The binder in this tutorial covers a patch of a corrinoid adenosyltransferase from an unclassified Elusimicrobiota bacterium, where an exposed, partly hydrophobic loop runs beside helices rich in charged side chains. The structures and binding effects described here all come from computation, and none is measured.

The target, possibly one domain of the enzyme, is: MKSYTRGGDRGETGLFGGTRVPKDHPLVSACGTLDELNSALGAARAALAADASLKAVDEALARVQAECFALGAVLAAPGDKPAELPADATKRLESEIDAWDAGLPALKTFILPGGSQAGSALHLARAVSRRAEREAVGLAARQAVPEGVVAYLNRLSSWLFAAARWVNLKQGRPEPPWKGPMPGD

The starting design, a 67-residue minibinder, is: MEPESLRELQRALEELFRRIAAALDRGEEPDPDDVEEFEAVLDALEENYPGAFDFFDQARQLLRRIQ

Computed backbone of the complex, before any changes:
Amino acid sequence: MKSYTRGGDRGETGLFGGTRVPKDHPLVSACGTLDELNSALGAARAALAADASLKAVDEALARVQAECFALGAVLAAPGDKPAELPADATKRLESEIDAWDAGLPALKTFILPGGSQAGSALHLARAVSRRAEREAVGLAARQAVPEGVVAYLNRLSSWLFAAARWVNLKQGRPEPPWKGPMPGD
Amino acid sequence: MEPESLRELQRALEELFRRIAAALDRGEEPDPDDVEEFEAVLDALEENYPGAFDFFDQARQLLRRIQ
């Protein structure tokens, strides 16, 4: 079997059911952003790998990666064979946010994303999750999108923010504070 | 929304963030008018400039401290 095909060389791809669409079709874009998000989560996990104190964060990230894969399957599923997220997926994110927030120092002002390598990777994943959410919302204007998909992605950005701050705290590299706009700008 | 309106909303949100966070750091209840305005400004930013507002997740974290 060849390691490549030429079916996409003209800027088209297939959907479930065999319909050919442009590669920038909203569903194709949303699924591509979920793949990018999952890759960003993998990069964050690689950056955490040597830090045993963050094993629980790594395990939570592995679960979120599986849930992001499931999101892609849910969006791509034919209507007669729906795929589903685990019923408690969004609630589990909420519980983990609450646990991290309880242990995080209070912010006094906005911060810039950054910190350790792992914390910075989590902030990048957070930004990608926000783009995935926008694409899922836009897709919902064109086709049925299960309500849980948007809710999960909305919560996931908060989850990744809290996780990034937690990782940065544990690694001694807090995000720098936002100093505000230049005067007169 | 005009570009200056985006800047104005962001500046308002930053100032309200600082006031609310300062009250919480003192162990006080934030001024309910400040909280109401913060929520309204955040809603306006998300409605009119979805994805253009960099500080959304941080704003939501502050609101969770109040709840």
């Amino acid at each position: 079997m060849k390691s490549y095909t030429r079916g996409g060389d003209r800027g088209e791809t297939g959907l479930f059911g065999g319909t050919r669409v442009p590669k920038d079709h909203p569903l194709v874009s949303a699924c591509g952003t979920l793949d990018e998000l999952n890759s960003a989560l993998g990069a964050a996990r690689a950056a955490l790998a040597a830090d045993a104190s963050l094993k629980a964060v790594d395990e939570a990230l592995a679960r979120v990666q599986a849930e992001c894969f499931a999101l892609g399957a849910v969006l791509a599923a034919p209507g007669d064979k729906p795929a589903e997220l685990p019923a408690d997926a969004t609630k589990r994110l909420e519980s983990e946010i609450d646990a991290w927030d309880a242990g995080l120092p209070a912010l006094k002002t906005f911060i810039l994303p950054g910190g350790s390598q792992a914390g910075s990777a989590l902030h990048l994943a957070r930004a990608v999750s926000r783009r995935a959410e926008r694409e899922a919302v836009g897709l919902a204007a064109r086709q049925a999108v299960p309500e849980g998909v948007v809710a999960y992605l909305n919560r996931l950005s908060s989850w990744l923010f809290a996780a990034a701050r937690w990782v940065n705290l544990k690694q001694g590299r807090p995000e720098p504070p936002w100093k505000g706009p230049m005067p007169g700008d | 929304m005009e570009p200056e309106s985006l800047r104005e909303l962001q500046r308002a949100l930053e100032e309200l963030f600082r006031r609310i966070a300062a009250a919480l750091d003192r162990g006080e209840e934030p001024d309910p008018d400040d909280v109401e305005e913060f929520e309204a400004v955040l809603d306006a930013l998300e409605e009119n400039y979805p994805g253009a507002f960099d500080f959304f997740d941080q704003a939501r974290q502050l609101l969770r401290r109040i709840q």

At the outset, the binder's first helix lies along target residues L107 to F110, while its third helix faces the target's D101, R126, R130 and F161. Every substitution is in the binder, and each variant is built on and compared with the baseline, the best design so far.

What is your call on Q61F: keep, cut or indifferent? Indifferent; predicted binding is flat. In the third helix, Q61 hydrogen-bonds to the target's D101 and R165 and rests on F161. Phenylalanine gives up those bonds but lies against target D101, L104, L107 and F161. The added packing may offset the lost polar contacts, and the baseline keeps glutamine.

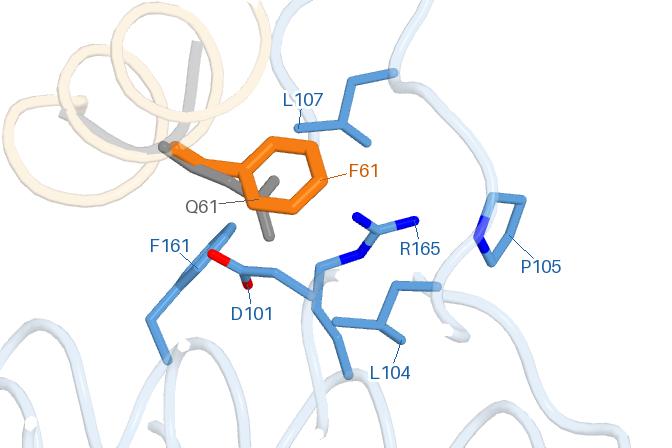
Q61F with target D101, L104, L107, F161 and R165; close-ups show the old side chain in gray, the new one in orange and target residues in blue. Dashes in these pictures mark polar contacts in a single prediction; only those that persist from model to model count as bonds in the text.

Is F56L likely to harm binding? No, it is likely neutral. Also in the third helix, F56 leans on the target's R130, and leucine does the same. An aromatic ring seems unnecessary for this contact. The baseline is unchanged.

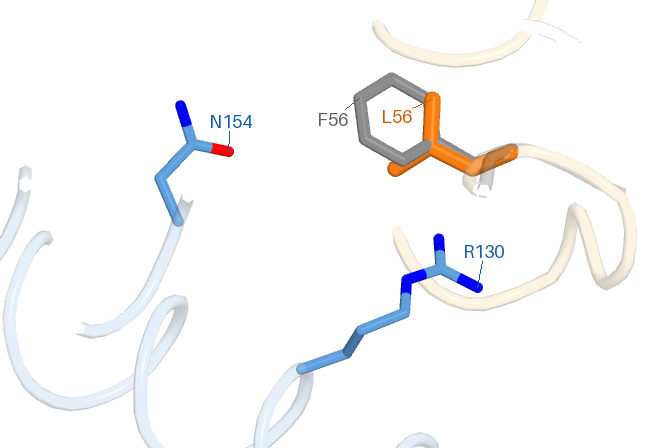
F56L beside target R130 and N154.

Is binding preserved in the L13E variant? Yes, it is predicted to be essentially preserved. Leucine and glutamate both touch the target's F110 from the first helix, so this contact apparently need not be hydrophobic. Nearby, the target's K108 loses contact with binder F17 and gains a salt bridge with binder D25. The baseline retains leucine.

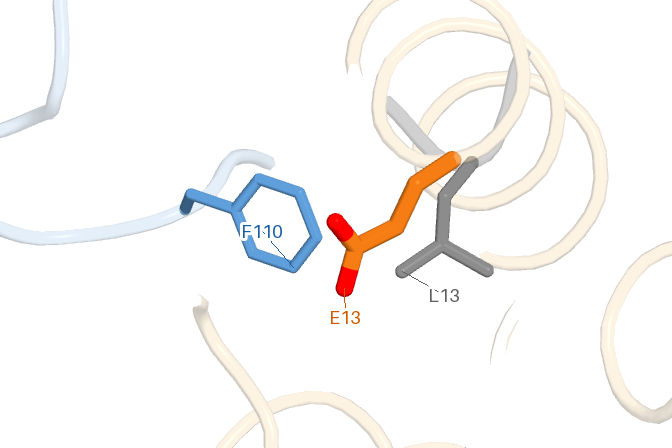
L13E next to target F110.

Is P50A with R60V favourable or unfavourable for binding? Unfavourable, by prediction. In the baseline, loop residue P50 grazes the target's R134, and R60 in the third helix grazes S158. The variant cannot be placed reliably on the target, and such light contacts do not explain why. Both substitutions are dropped.

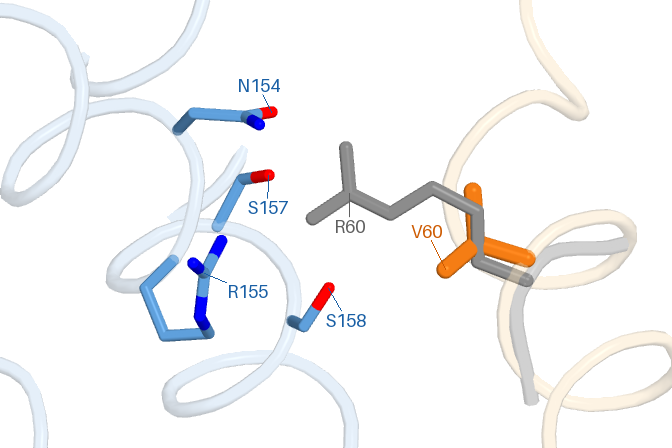
R60V near target N154, R155, S157 and S158.

Would you keep Q10K with Q58N, cut it, or be indifferent? Keep; predicted binding improves. Position 10, in the first helix, has no lasting target contact before or after. In the third helix, the shorter N58 stops packing against the target's I111 but retains the hydrogen bond to its backbone, along with contacts to F110 and F161. Binder F55 also gains target L112, and binder R64 bonds to target S158. A shorter amide may let the binder settle more snugly, though neither substitution is tested alone. Both enter the baseline.

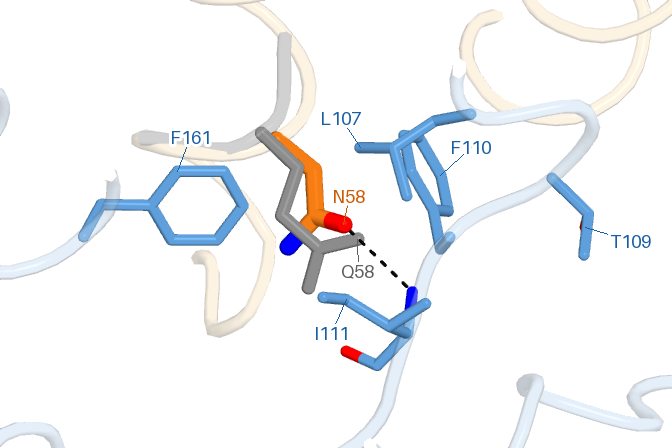
Q58N among target L107, T109, F110, I111 and F161.

Is D25F with N58S likely to be harmful? Yes, predicted binding falls sharply. D25, in the first helix, only brushes the target's A106 and K108, whereas N58 bonds to the backbone of target I111. No dependable binding position emerges for the variant. Serine may be too short to make that bond, but the large exposed ring at 25 could also be responsible. Neither is retained.

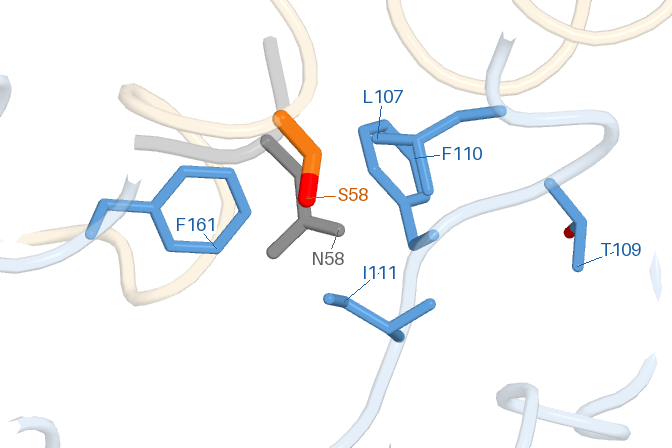
N58S with target L107, T109, F110, I111 and F161.

Does binding survive L13F with R64E? No, it is greatly reduced in the model. L13 touches the target's F110, while R64 in the third helix lies against I97, forms a salt bridge with D101 and hydrogen-bonds to S158. The variant's placement is uncertain. Putting an acid opposite target D101 plausibly turns attraction into repulsion, although the bulkier F13 may contribute. The baseline stands.

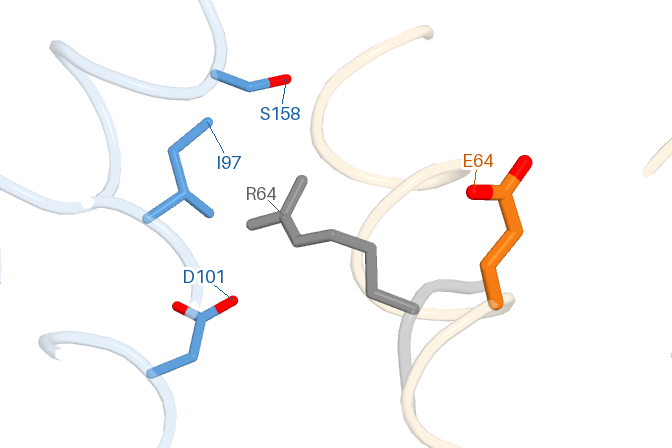
R64E with target I97, D101 and S158, the variant laid onto the earlier design's pose.

Would you judge E14G favourable or unfavourable? Favourable, with a large predicted gain. In the first helix, E14 contacts the target's F110 and W178 and hydrogen-bonds to the latter. Glycine merely skims F110, M182 and P183, but its neighbours now engage the target's C-terminal tail: binder K10 meets P183 and G184, and binder R11 makes a backbone-to-backbone hydrogen bond with P183.

Removing the side chain seems to make room for that tail. This apparently outweighs the lost contacts, which include those of binder L13, F17 and R18 with target F110, K108 and T109, respectively. G14 joins the baseline.

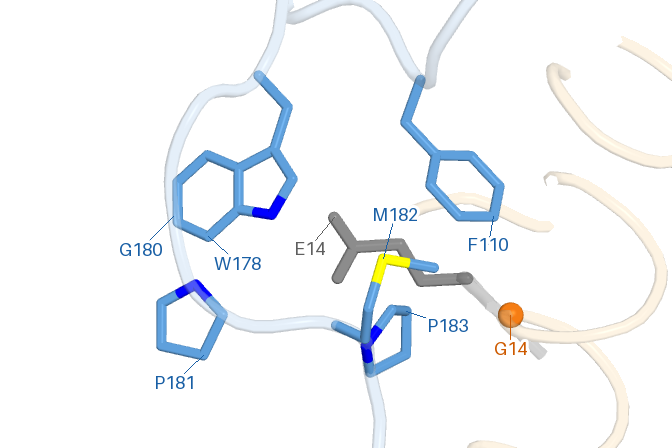
E14G with target F110, W178 and G180 to P183.

How would you call R11F: keep, cut or indifferent? Cut; predicted binding worsens. Besides its backbone bond to the target's P183, R11 bonds to the backbone of G184 and pairs with the acidic D185. Phenylalanine replaces these links with packing against target P181 and P183. The binder shifts, and its K10 moves from target P183 and G184 to W178 and P181. The tail's end appears better served by a charged hydrogen-bond donor.

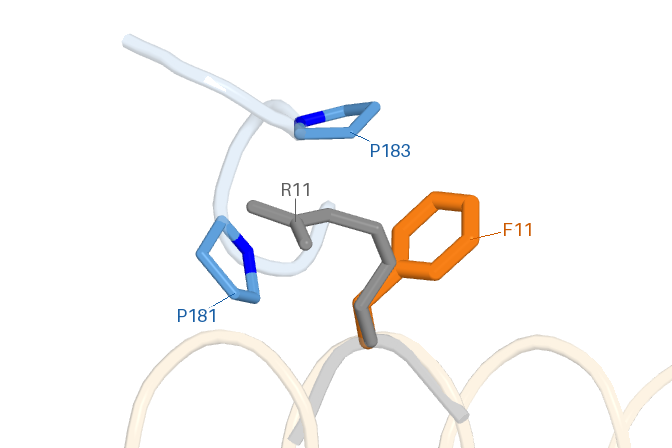
R11F with target P181 and P183, the old binder laid onto the new pose.

Should we expect R7K with F55L to harm binding? Yes, the predicted loss is large. R7 has only glancing contact with the target's G184 and D185, but F55, in the loop before the third helix, nestles among target F110, L112, W178 and P183. The model finds no convincing arrangement for the variant. Leucine may underfill this hydrophobic cluster, though R7K's share is unknown. Both are discarded.

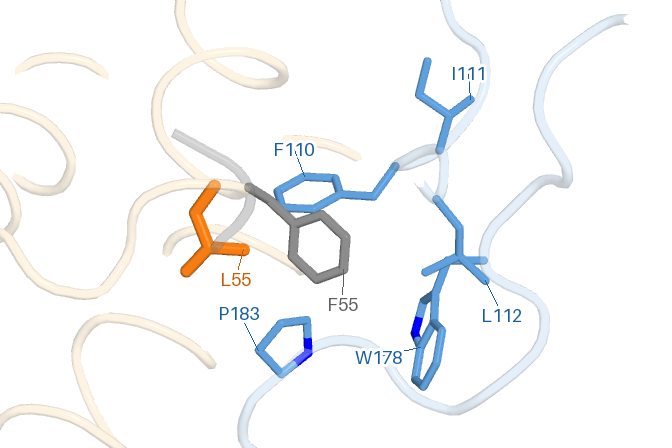
F55L among target F110, I111, L112, W178 and P183.

Is binding preserved with Q61K? No, it is predicted to be much weaker. In this baseline, Q61 rests against the target's L107 and F161, and with lysine the complex has no reliable geometry. Although the acidic target D101 is nearby, a positive charge may be poorly tolerated beside these hydrophobic residues and target R165. That would fit the earlier tolerance of uncharged phenylalanine. Glutamine stays.

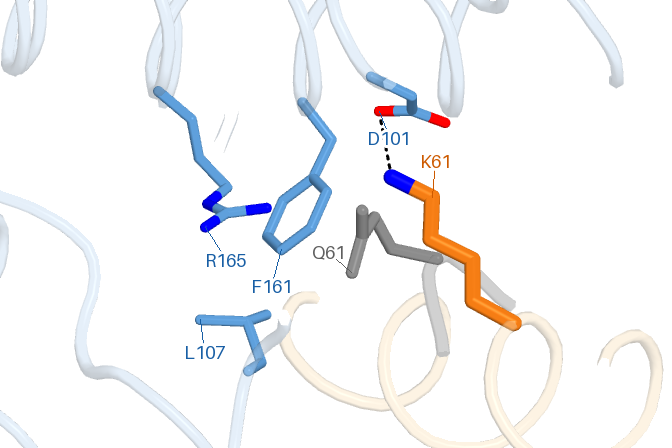
Q61K with target D101, L107, F161 and R165.

Is E15Q with D57N favourable or unfavourable? Strongly unfavourable, as computed. Position 15, in the first helix, loses only a faint touch on the target's M182. In the third helix, D57 forms a salt bridge with target R126. Asparagine still packs against target R126 and F161, and hydrogen-bonds to R126 and S157, but it has no charge to pair. Binder R60 also loses its bond to target S157. The missing salt bridge is the likelier cause, though it is not isolated, and the pair is rejected.

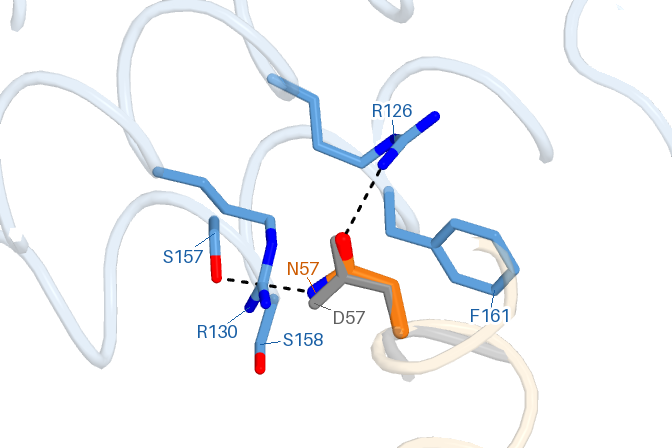
D57N with target R126, R130, S157, S158 and F161.

What about R64S: keep, cut or indifferent? Cut; modelled binding worsens. Serine scarcely reaches the target's D101, giving up arginine's salt bridge there, its packing on I97 and its bond to S158. Binder R65 also ends up near the like-charged target R165. This single substitution suggests that length and positive charge are useful at 64, consistent with the earlier R64E variant.

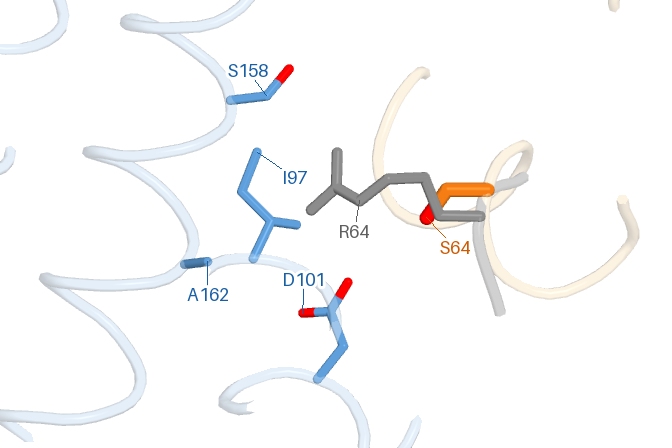
R64S with target I97, D101, S158 and A162.

Is R7Q with E46R likely to harm binding? Yes, and severely so in the prediction. R7 lightly touches the target's tail, and E46 in the second helix sits near the like-charged target E133. Reversing that charge might look helpful, but neither new residue holds a target contact. Binder Q61 gains a bond to target D101, while binder K10, R11 and D25 lose contacts with target G184, P183 and K108, respectively. A looser hold on the tail may matter, but the responsible substitution is unclear. The baseline keeps R7 and E46.

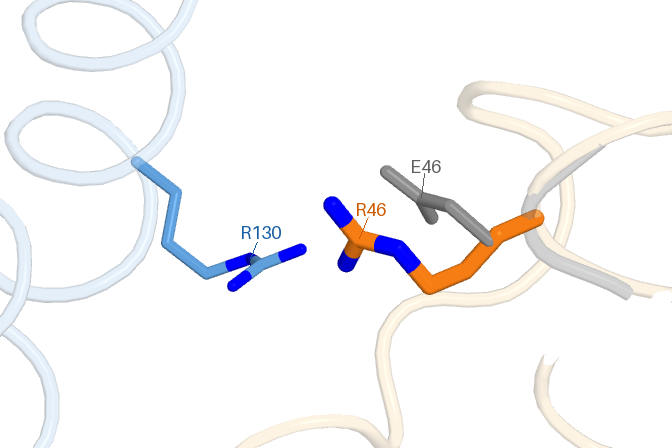
E46R near target R130, the old binder laid onto the new pose.

Does L13I with Q61A preserve binding? It is predicted to preserve and improve it. Position 13 makes no persistent target contact as either residue. Alanine at 61 lets go of the target's L107 but still touches F161. A small, uncharged side chain may fit comfortably here, or isoleucine may act within the binder; the contacts do not explain the gain. Both pass into the baseline.

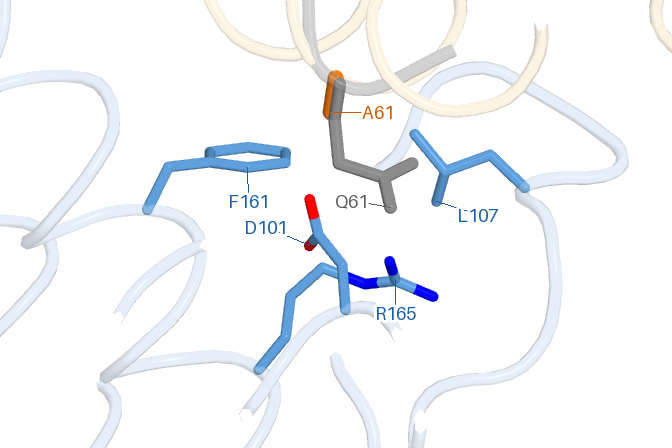
Q61A with target D101, L107, F161 and R165.

Would R18G with F56P be favourable or unfavourable? The prediction is unfavourable. Position 18 loses a marginal contact with the target's M182, while P56 still leans on target R130. Binder D57 gains links to target R130 and S157, but binder F53 loses target P183 and binder R60 loses a bond to target S158. Since leucine is tolerated at 56, backbone effects are a reasonable suspect: glycine can loosen a helix, and proline restricts its geometry. Neither is carried forward.

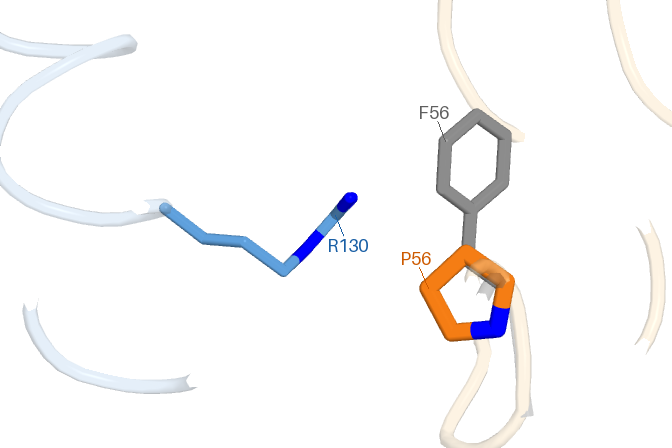
F56P beside target R130.

What is your call on F55I with R65N: keep, cut or indifferent? Cut; predicted binding drops steeply. Isoleucine retains the target's F110 and P183 but no longer reaches L112 or W178. In the third helix, N65 still touches target A106 but trades arginine's bonds to the backbone of D101 and L104 for one to L107. Binder R11 also loses its backbone bond to the tail, and contacts gained elsewhere apparently do not compensate. As with F55L, a smaller side chain may leave the cluster underfilled, though neither change at 55 is tested alone.

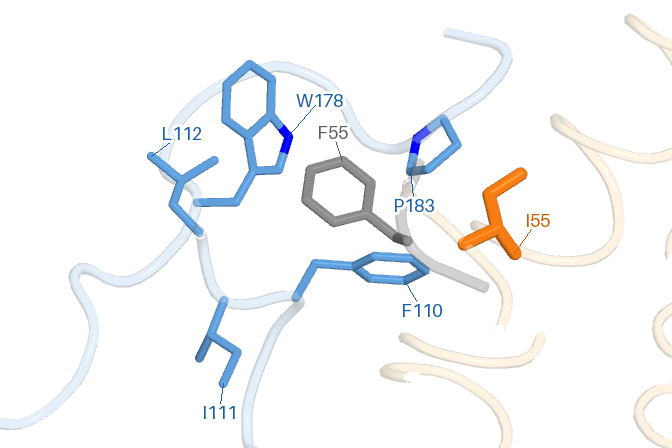
F55I among target F110, I111, L112, W178 and P183.

The best design overall carries Q10K, L13I, E14G, Q58N and Q61A. It is predicted to bind far better than the starting design, and its interface is modelled with confidence.

Its sequence is: MEPESLRELKRAIGELFRRIAAALDRGEEPDPDDVEEFEAVLDALEENYPGAFDFFDNARALLRRIQ

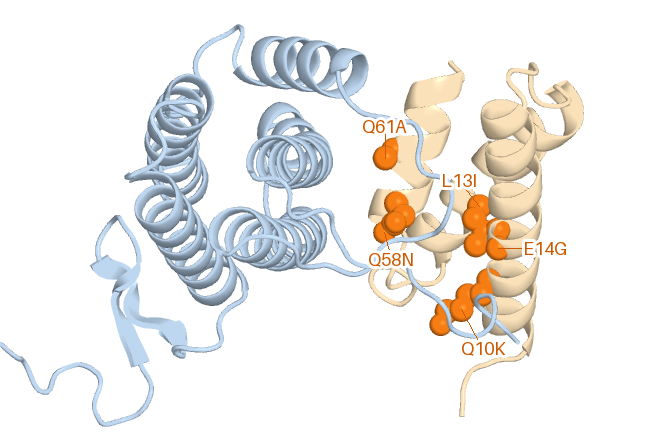
The final complex, with the target in pale blue, the binder in pale orange and side chains that differ from the start as orange spheres.

The predictions favour a binder that surrounds the target's F110 with aromatic rings, here F17, F53 and F55, with F55 also reaching target L112 and W178. They favour room for the target's tail, supplied by glycine at 14, with binder K10 and R11 alongside to hold it. On the third helix, they favour an acid at 57 for target R126, a short amide at 58 for the backbone of target I111, and a long, positive side chain at 64 for target D101. Binder R60 and R65 add hydrogen bonds, while position 61 accepts uncharged residues of quite different sizes and position 56 accepts leucine.

The clearest things to avoid, according to the predictions, are glutamate at 14, phenylalanine at 11, lysine at 61 and serine at 64, each compared through a single substitution. Paired substitutions also caution, less certainly, against shrinking F55 or N58, neutralising D57, reversing the charge at 46 or 64, and putting glycine at 18 or proline at 56.